# Design review: a helical minibinder against a bacterial PilZ domain-containing protein

The binder covered a surface formed mainly by the helical C-terminal stretch of its target, a bacterial PilZ domain-containing protein, together with the loop at the N-terminus of the chain shown. Nonpolar and charged side chains lay side by side across this surface. Every structure and every effect on binding described here was computed, and none was measured.

Target sequence: MGEMTQSLEISGVLVNENADSIPCKLVHVSEKGYLEIYTLDPVALGSRFQLVIQTPKIRTGLKVTSVRELGDSYHVEALPEESAMSIKAKIVEQKVRGFLK

Starting binder sequence: NSLFIELQRDFIRLQKLFAEIMKRFREEDDDDDDDDDDDRRKIEFLREAFLFLKEEYERIMESLENGETDEEELEEQAKPLRHIIRLLIKALQ

Computed backbone of the complex, before any changes:
């Protein structure tokens, strides 16, 4: 069990230029500036998407830099156009606001 | 300048509040404490939030001291950090 790295489970979608969407979960925001994302659908290395998350509200372009198949799912690393730390700050702020309620 | 001084003051206040809360939580072994998982999740969230804020605070202050990053750029990083710190202080008072 143990304390793993600060894992997230934030639902969103990856939208390509053809408006096709792929459900995803944002699971980590790396200190190196990339996002770690899980999908159930295959994602091509080097492809570009718009990441759309409703809560907290995030919309940013991504470029896929790594894809790893994990049985029936895919672990994706991608570089966001919005700063990864800005994205993490939005996530932390949303959690703090929920904590206040 | 004054933004960084205010950030430091707010972080120290948060650090003090966090330490007090963690001490009370570590007064574990409440005989009848069948606390639901909700309290445990809140403490885990608080720890994660504090560690994120601490790491970002330390990075900003080290960069400021070393002069490696433009001060205006550090100000733009410090503003949202301070905002979150102040929200958390309010929640913990």
């Amino acid at each position: 069990m143990g304390e793993m790295t600060q894992s997230l489970e934030i639902s969103g979608v990856l939208v390509n230029e053809n408006a096709d969407s792929i459900p995803c979960k944002l699971v980590h925001v790396s200190e190196k500036g990339y996002l770690e994302i899980y999908t159930l659908d295959p994602v091509a290395l080097g492809s570009r998407f718009q990441l759309v998350i409703q809560t907290p509200k995030i919309r940013t372009g991504l470029k896929v830099t790594s894809v790893r198949e994990l049985g029936d799912s895919y672990h994706v690393e991608a570089l966001p156009e919005e700063s990864a730390m800005s994205i993490k700050a939005k996530i932390v702020e949303q959690k703090v606001r929920g904590f206040l309620k | 300048n004054s933004l960084f001084i205010e950030l430091q003051r707010d972080f120290i206040r948060l650090q003090k509040l966090f330490a007090e809360i963690m001490k009370r939580f570590r007064e574990e072994d409440d005989d009848d404490d069948d606390d639901d998982d909700d309290d445990r999740r809140k403490i885990e969230f608080l720890r994660e939030a504090f560690l994120f804020l601490k790491e970002e605070y330390e990075r900003i202050m080290e960069s400021l001291e070393n002069g490696e990053t433009d001060e205006e750029e550090l100000e733009e990083q410090a503003k949202p950090l301070r905002h979150i710190i102040r929200l958390l202080i309010k929640a913990l008072q």

A script chose the swaps, and each mutant was built on the best design so far and compared with it. The starting binder could not be placed on the target with confidence, so its contacts were unknown.

## 1. K42L/F45H

The first mutant changed the binder's second helix, replacing charged Lys42 with leucine and Phe45 with the smaller, more polar histidine. Neither old residue had a known partner on the target. The result was a predicted loss, and the starting design was kept. The mutant also lacked a reliable placement, so no contact explained the loss.

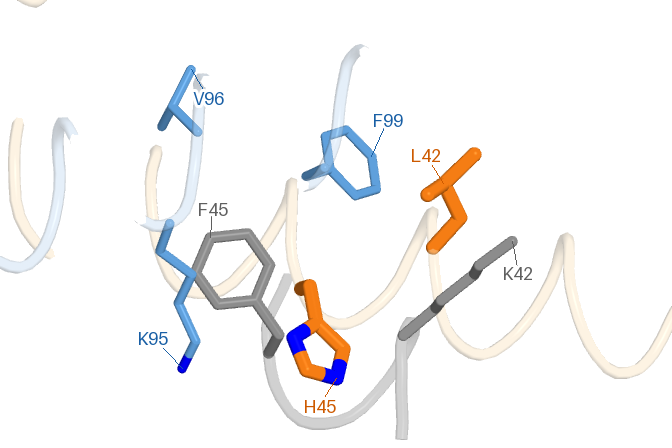
F45H and K42L near target Lys95, Val96 and Phe99, with old side chains in gray, new ones in orange and target residues in blue. In every panel, a dashed line is a polar contact in that particular model; a bond that most other predictions lack is treated as absent in the text.

## 2. F45V/F52H

Two aromatic residues of the second helix, both without assigned contacts, changed together: Phe45 to valine and Phe52 to histidine. This brought a predicted loss, and the pair was dropped. The binder's position remained uncertain. Both swaps reduced its nonpolar surface, a plausible cost, although their effects could not be separated.

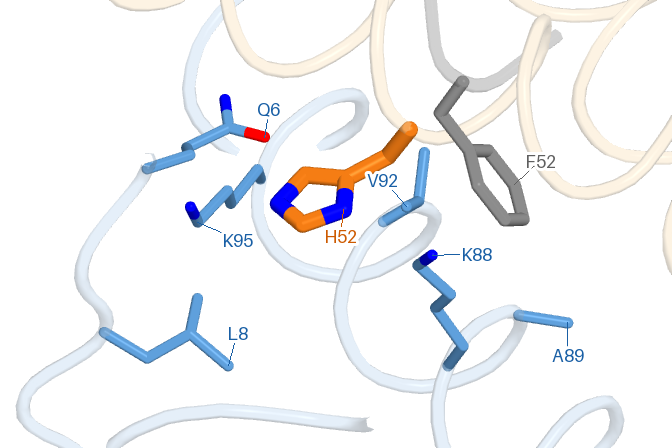
F52H shown with target Gln6, Leu8, Lys88, Ala89, Val92 and Lys95.

## 3. E55Q/L88K

Binder Glu55, in the second helix, became neutral glutamine, while Leu88, in the third, became lysine. What they had touched was unknown. A predicted loss left the starting design in place. No dependable complex emerged. Putting a charge on a nonpolar position may have hurt, but so may removing the acid.

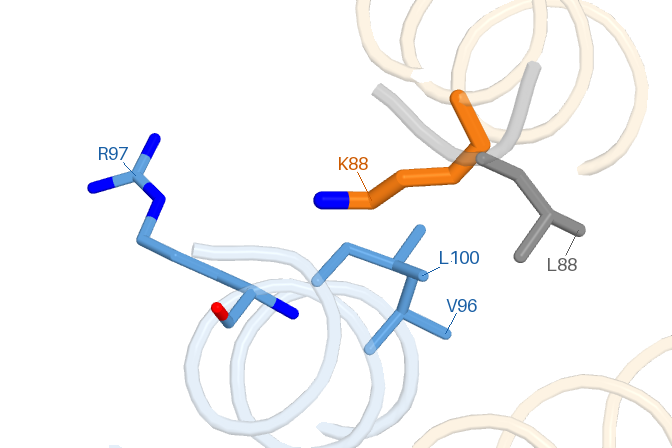
L88K beside target Val96, Arg97 and Leu100.

## 4. K42I

Lys42 of the second helix, still without a known partner, was changed on its own to isoleucine. The swap was discarded after a predicted loss. With the binding position unresolved, it showed only that a branched nonpolar residue here did not help the starting sequence.

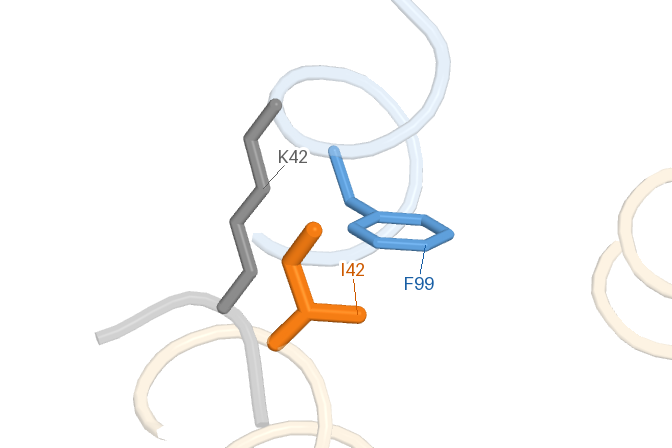
K42I next to target Phe99.

## 5. K42H/E55K/E56K/I84L

In the second helix, Lys42 became histidine and both Glu55 and Glu56 became lysine, while in the third, Ile84 became leucine. None had established contacts. Together they produced a predicted loss and were set aside. Reversing neighboring charges was the most drastic chemical change, but without a trustworthy complex it could not be singled out.

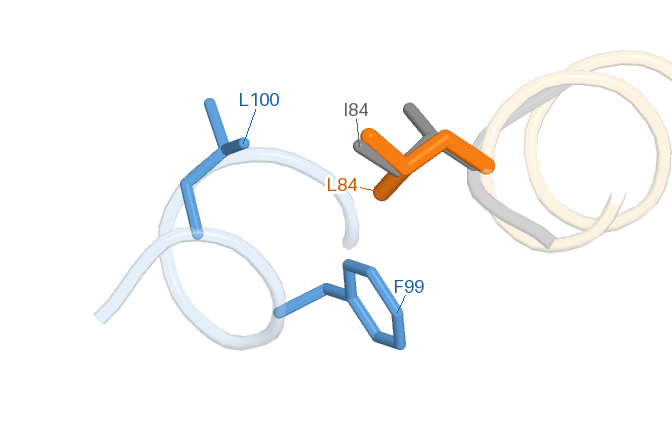
I84L with target Phe99 and Leu100, the earlier binder superimposed on the mutant's pose.

## 6. F52Y/E56D/L87M/A91V

This mutant added a hydroxyl to Phe52 and shortened Glu56 in the second helix, and put methionine at Leu87 and valine at Ala91 in the third. Their earlier partners were undetermined. Although each swap was fairly conservative, the set gave a predicted loss and was not kept. The placement was too uncertain to suggest why.

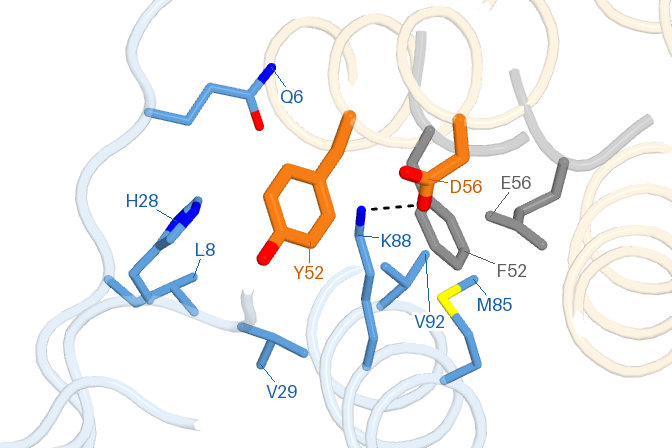
F52Y and E56D among target Gln6, Leu8, His28, Val29, Met85, Lys88 and Val92.

## 7. K90R

Lys90, a third-helix residue with no assigned contact, became arginine. Predicted binding was essentially unchanged, and the starting sequence remained the best design so far. The binder still had no settled position. Keeping a long, positively charged side chain probably altered little.

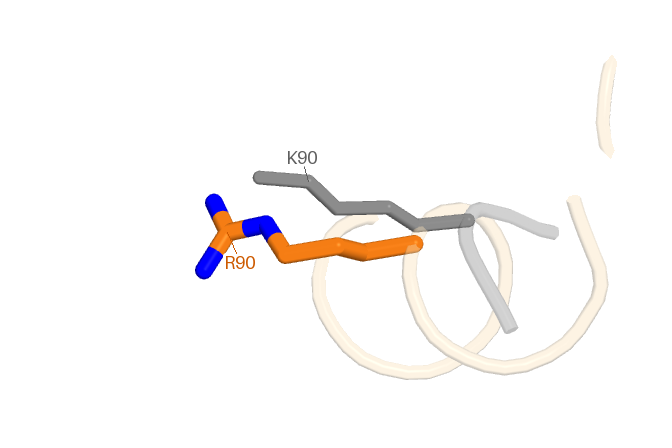
K90R, with no target residue near enough to be drawn.

## 8. L88H

Histidine replaced Leu88 in the third helix, where the leucine's contacts were unresolved. A predicted loss followed, so leucine stayed. There was no reliable interface to inspect, but this result and the earlier mutant carrying L88K were both consistent with a preference for a nonpolar residue here.

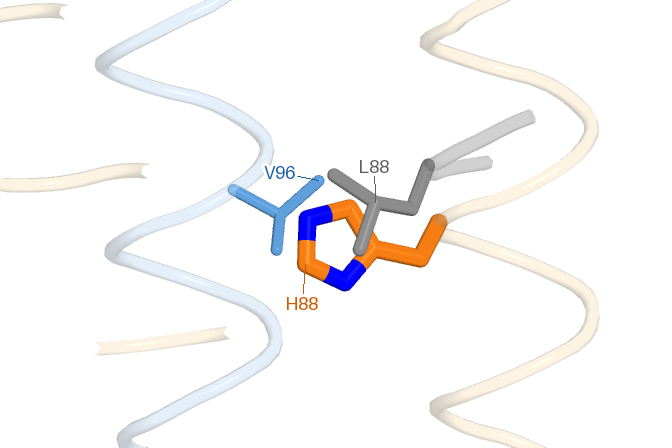
L88H beside target Val96.

## 9. F45V/E56R/I84K/L87G

The second helix received valine for Phe45 and arginine for Glu56, and the third received lysine for Ile84 and glycine for Leu87. No partners were known for the old residues. The combination was rejected as a predicted loss, again without a credible placement. Lost nonpolar bulk could have contributed, as could glycine's tendency to destabilize helices.

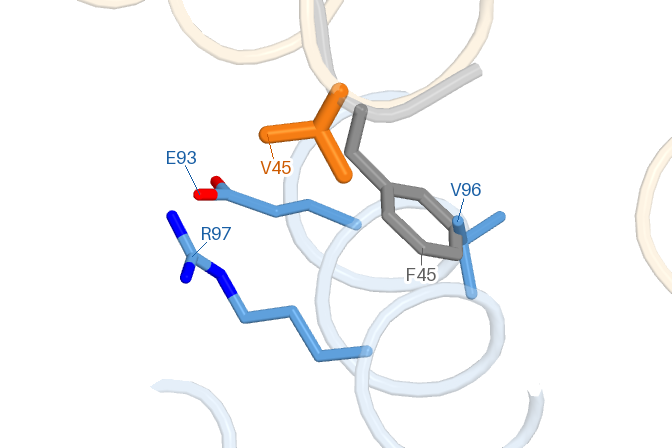
F45V with target Glu93, Val96 and Arg97, the earlier binder overlaid on the mutant's pose.

## 10. K42E/E48A/F52L/L87N

Along the second helix, Lys42 became glutamate, Glu48 alanine and Phe52 leucine, while Leu87 in the third became asparagine. Their original contacts were undefined. The outcome was a predicted loss, and none was carried forward. Charge, size and polarity all changed in a binder whose position stayed uncertain, leaving the cause open.

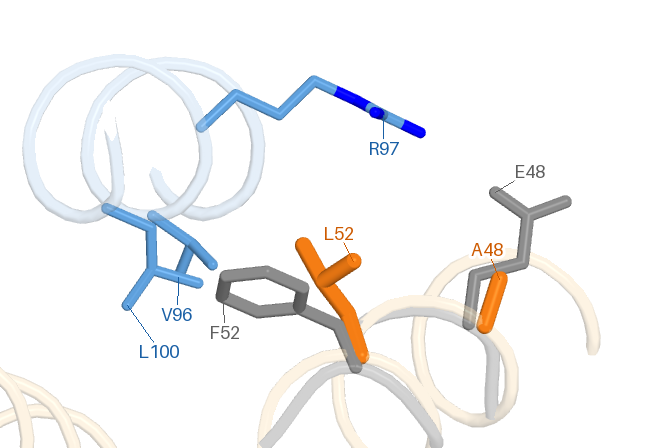
F52L and E48A with target Val96, Arg97 and Leu100, the earlier binder aligned to the mutant's pose.

## 11. L87Q/A91I

These swaps lay about a turn apart on the third helix, at positions without known partners. Leu87 became polar glutamine, and Ala91 became bulkier isoleucine. The pair registered a predicted loss and was dropped. No firm contacts were available to distinguish a cost of polarity from one of crowding.

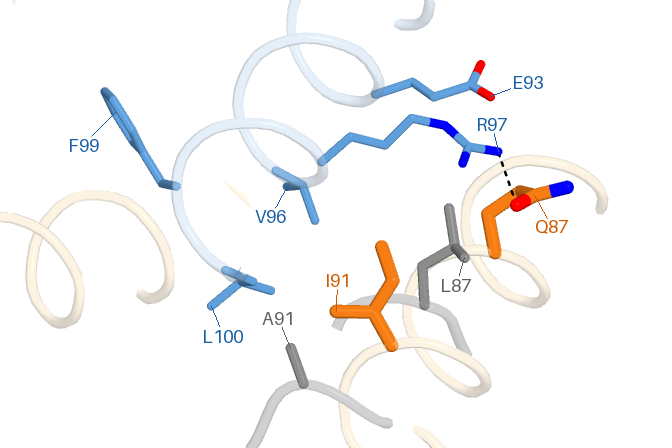
L87Q and A91I near target Glu93, Val96, Arg97, Phe99 and Leu100.

## 12. E55D/L87V

Glu55 in the second helix and Leu87 in the third, neither with defined contacts, were shortened to aspartate and valine. Trimming them led to a predicted loss, so the starting design stood. The complex remained unresolved. Both replacements generally favor helices less than the originals, which offered one possible reason.

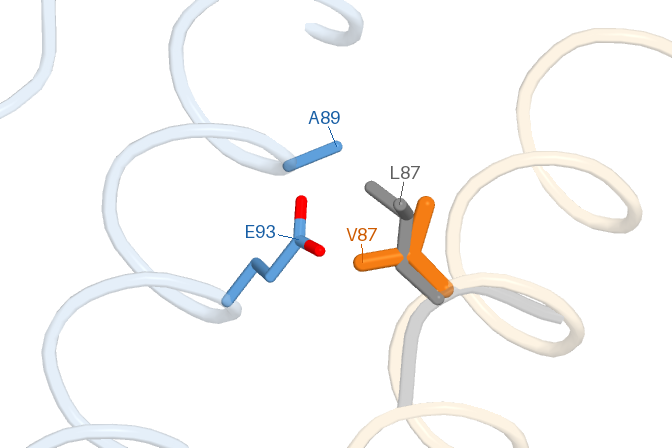
L87V with target Ala89 and Glu93, the earlier binder superimposed on the mutant's pose.

## 13. I84M

Branched Ile84 in the third helix, whose partners were unknown, became the longer, more flexible methionine. This was a predicted loss, and isoleucine was retained. No secure placement explained it, though the result suggested that nonpolar character alone was not enough at this position.

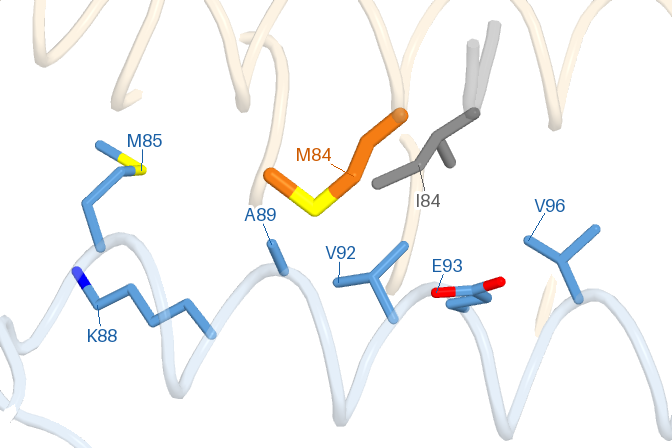
I84M among target Met85, Lys88, Ala89, Val92, Glu93 and Val96.

## 14. A49V

Ala49 in the second helix, also without assigned contacts, became valine. The swap gave a large predicted gain, and this mutant became the best design so far.

The binder now had a confident position, with its Val49 resting against target Met4 and Val96. Those residues came from the N-terminal loop and the C-terminal helix, respectively, so one side chain touched both parts of the site. Valine's extra methyl groups probably filled a nonpolar space that alanine could not. Because nothing else changed, the gain belonged to this swap.

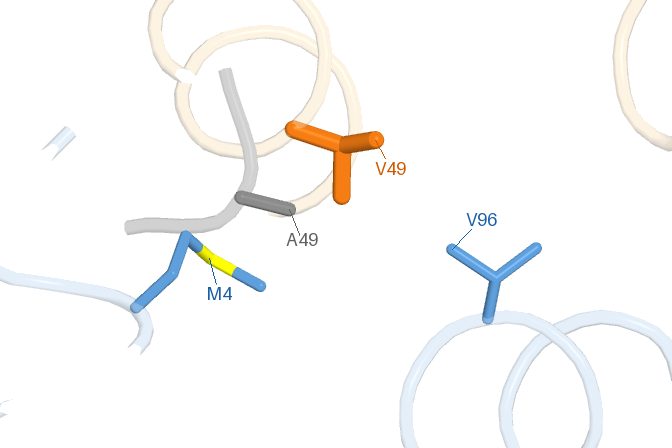
A49V with target Met4 and Val96.

## 15. L46M/V49W/L51Q/A91Y

In the binder's second helix, Leu46 had lain against target Phe99, Val49 had met target Met4 and Val96, and Leu51 had only grazed target Met1. They became methionine, tryptophan and glutamine. Third-helix Ala91, which had touched target Leu100, became tyrosine.

The predicted loss was large, and the A49V design was kept. The mutant could no longer be placed reliably. Tryptophan may have overfilled the space that suited valine, though tyrosine at position 91 also added considerable bulk, and no single swap could be blamed.

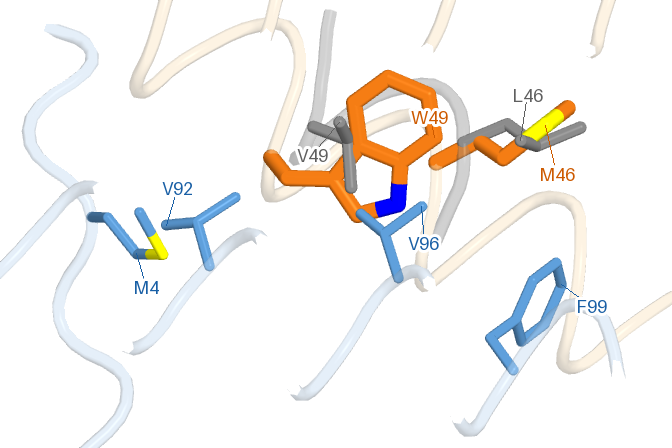
V49W and L46M near target Met4, Val92, Val96 and Phe99.

## 16. F52L/E55K/R59Y/I84L

Second-helix Phe52, which had contacted target Lys88 and Val92, became leucine. Binder Glu55, touching target Met1 and close to the like charge of target Glu31, became lysine. Binder Arg59, which had formed a salt bridge with that glutamate while lying near positively charged target Lys88, became tyrosine. Third-helix Ile84, set against target Ala89, Val92 and Glu93, became leucine.

A large predicted loss ruled the set out, and the binder's position became uncertain again. Removing the aromatic ring at position 52 or the salt bridge at position 59 could have outweighed any relief of charge repulsion, but neither effect was isolated.

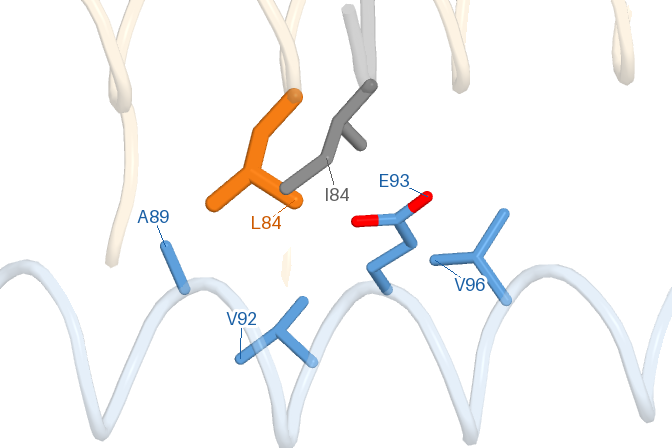
I84L beside target Ala89, Val92, Glu93 and Val96.

## 17. E48K/Q77D

Glu48 in the second helix, which had leaned on target Met4, was reversed in charge to lysine. Gln77 in the third helix, which had touched target Met85, became aspartate. The pair earned a predicted gain and joined A49V in the best design so far.

Both new residues kept the old partners, and the contact changes appeared elsewhere. Binder Leu87 gained packing against target Val96 and Leu100, and binder Glu56 no longer sat near the like charge of target Glu31. Meanwhile, binder His83 lost a hydrogen bond to target Arg97, and binder Ile84 lost contact with target Glu93. A small shift that improved nonpolar packing and eased repulsion was a plausible explanation, with neither swap individually credited.

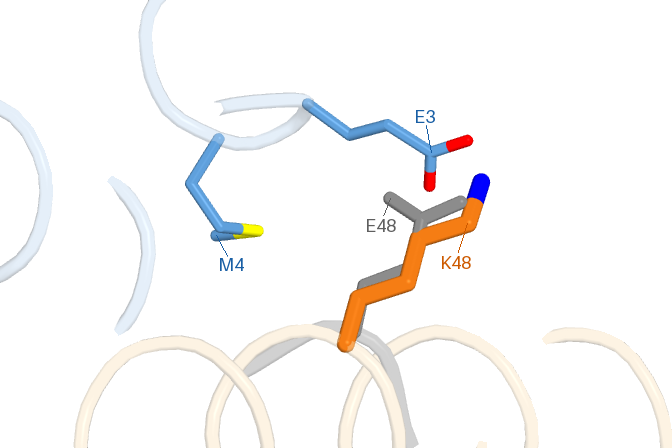
E48K with target Glu3 and Met4.

## 18. D38H/K42L/I84L/L87F

In the second helix, Asp38 had made no consistent target contact and became histidine, while Lys42 had rested on target Phe99 and became leucine. In the third, Ile84 had touched target Ala89 and Val92 and became leucine. Binder Leu87, against target Val96, Arg97 and Leu100, became phenylalanine. The result was a predicted gain, and all four swaps were carried forward.

Binder His38 still had no steady partner, and Leu42 kept the contact with target Phe99. Binder Leu84 added target Glu93 to its partners, while Phe87 lay against target Glu93, Val96 and Arg97, no longer reaching Leu100. Elsewhere, binder Pro80 settled against target Met85 and Ser86. Binder Leu46 and Ala91 lost their respective contacts with target Phe99 and Leu100, and binder His83 lost a hydrogen bond to target Glu93.

Leucine may have suited the target's Phe99 ring better than lysine, and the new phenylalanine may have covered the hydrocarbon stems of the target's charged residues. However, K42L and I84L had both appeared in losing combinations, and K42I alone had given a predicted loss, so any benefit probably depended on the surrounding sequence.

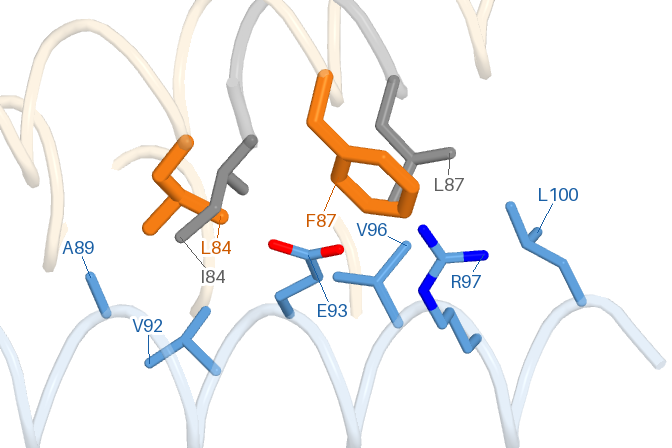
L87F and I84L among target Ala89, Val92, Glu93, Val96, Arg97 and Leu100.

## 19. E55Y

Second-helix Glu55, which had rested against target Met1, became tyrosine. Predicted binding stayed about level, and the swap was not adopted. Binder Tyr55 kept the Met1 contact and added both packing and a hydrogen bond with target Glu31. These additions brought no clear benefit, perhaps because a hydrogen bond at the edge of an interface competes with water.

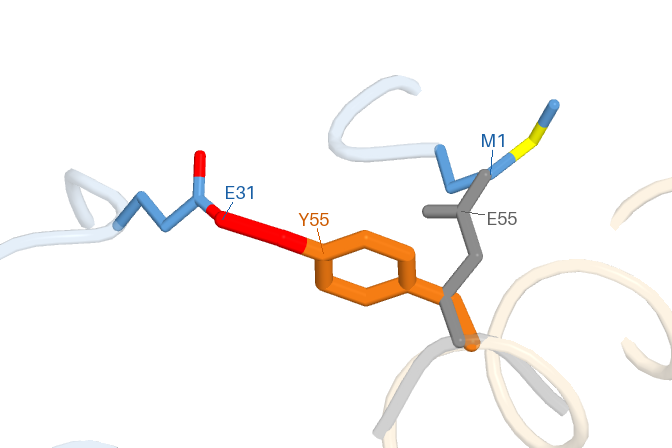
E55Y beside target Met1 and Glu31.

## The resulting design

Mutant 18 was the best overall. It carried D38H/K42L/E48K/A49V/Q77D/I84L/L87F, showed a large predicted gain over the start, and had a confidently modelled interface.

Final binder sequence: NSLFIELQRDFIRLQKLFAEIMKRFREEDDDDDDDDDHDRRLIEFLRKVFLFLKEEYERIMESLENGETDEEELEEDAKPLRHLIRFLIKALQ

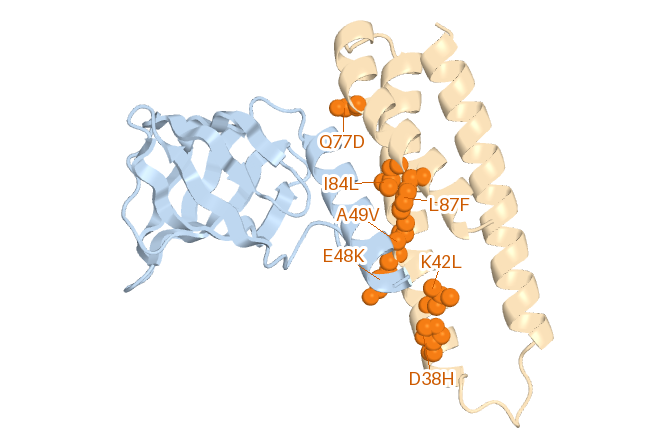
The whole final complex, with the target in pale blue, the binder in pale orange and side chains differing from the start as orange spheres.

## What the predictions favored for this target

The predictions favored a largely nonpolar face, built from two binder helices, over target Met4, Met85, Val92, Val96 and Phe99. The clearest preference was for a compact nonpolar residue at binder position 49, where valine bridged target Met4 and Val96. Alanine appeared too small, and tryptophan, tried only in combination, was possibly too large.

Aromatic residues flanked that valine. Binder Phe45 covered target Met4, Lys95, Val96 and Phe99, and binder Phe52 covered target Met4, Met85, Lys88 and Val92. Every mutant that replaced either gave a predicted loss, though all carried other swaps. Binder Leu42 extended this face along target Phe99.

On the third helix, the favored design placed Leu84 against target Ala89, Val92 and Glu93, with both Phe87 and Leu88 reaching target Val96. Binder Asp77, Pro80 and Leu81 gathered around target Met85. Complementary charges bordered the nonpolar face: in the final model, binder Lys48 formed a salt bridge with target Glu3, and binder Glu56 formed one with target Lys88. Neither bridge was tested alone.

The predictions argued against histidine at binder position 88, methionine at 84 and isoleucine at 42, at least in the starting sequence. More tentatively, they disfavored smaller or polar residues at 45, 52 and 87, and positive charge at 56 or 88. Overall, they favored valine at 49, phenylalanines at 45, 52 and 87, and leucines at 84 and 88, with charges at the rim opposite to those of the target.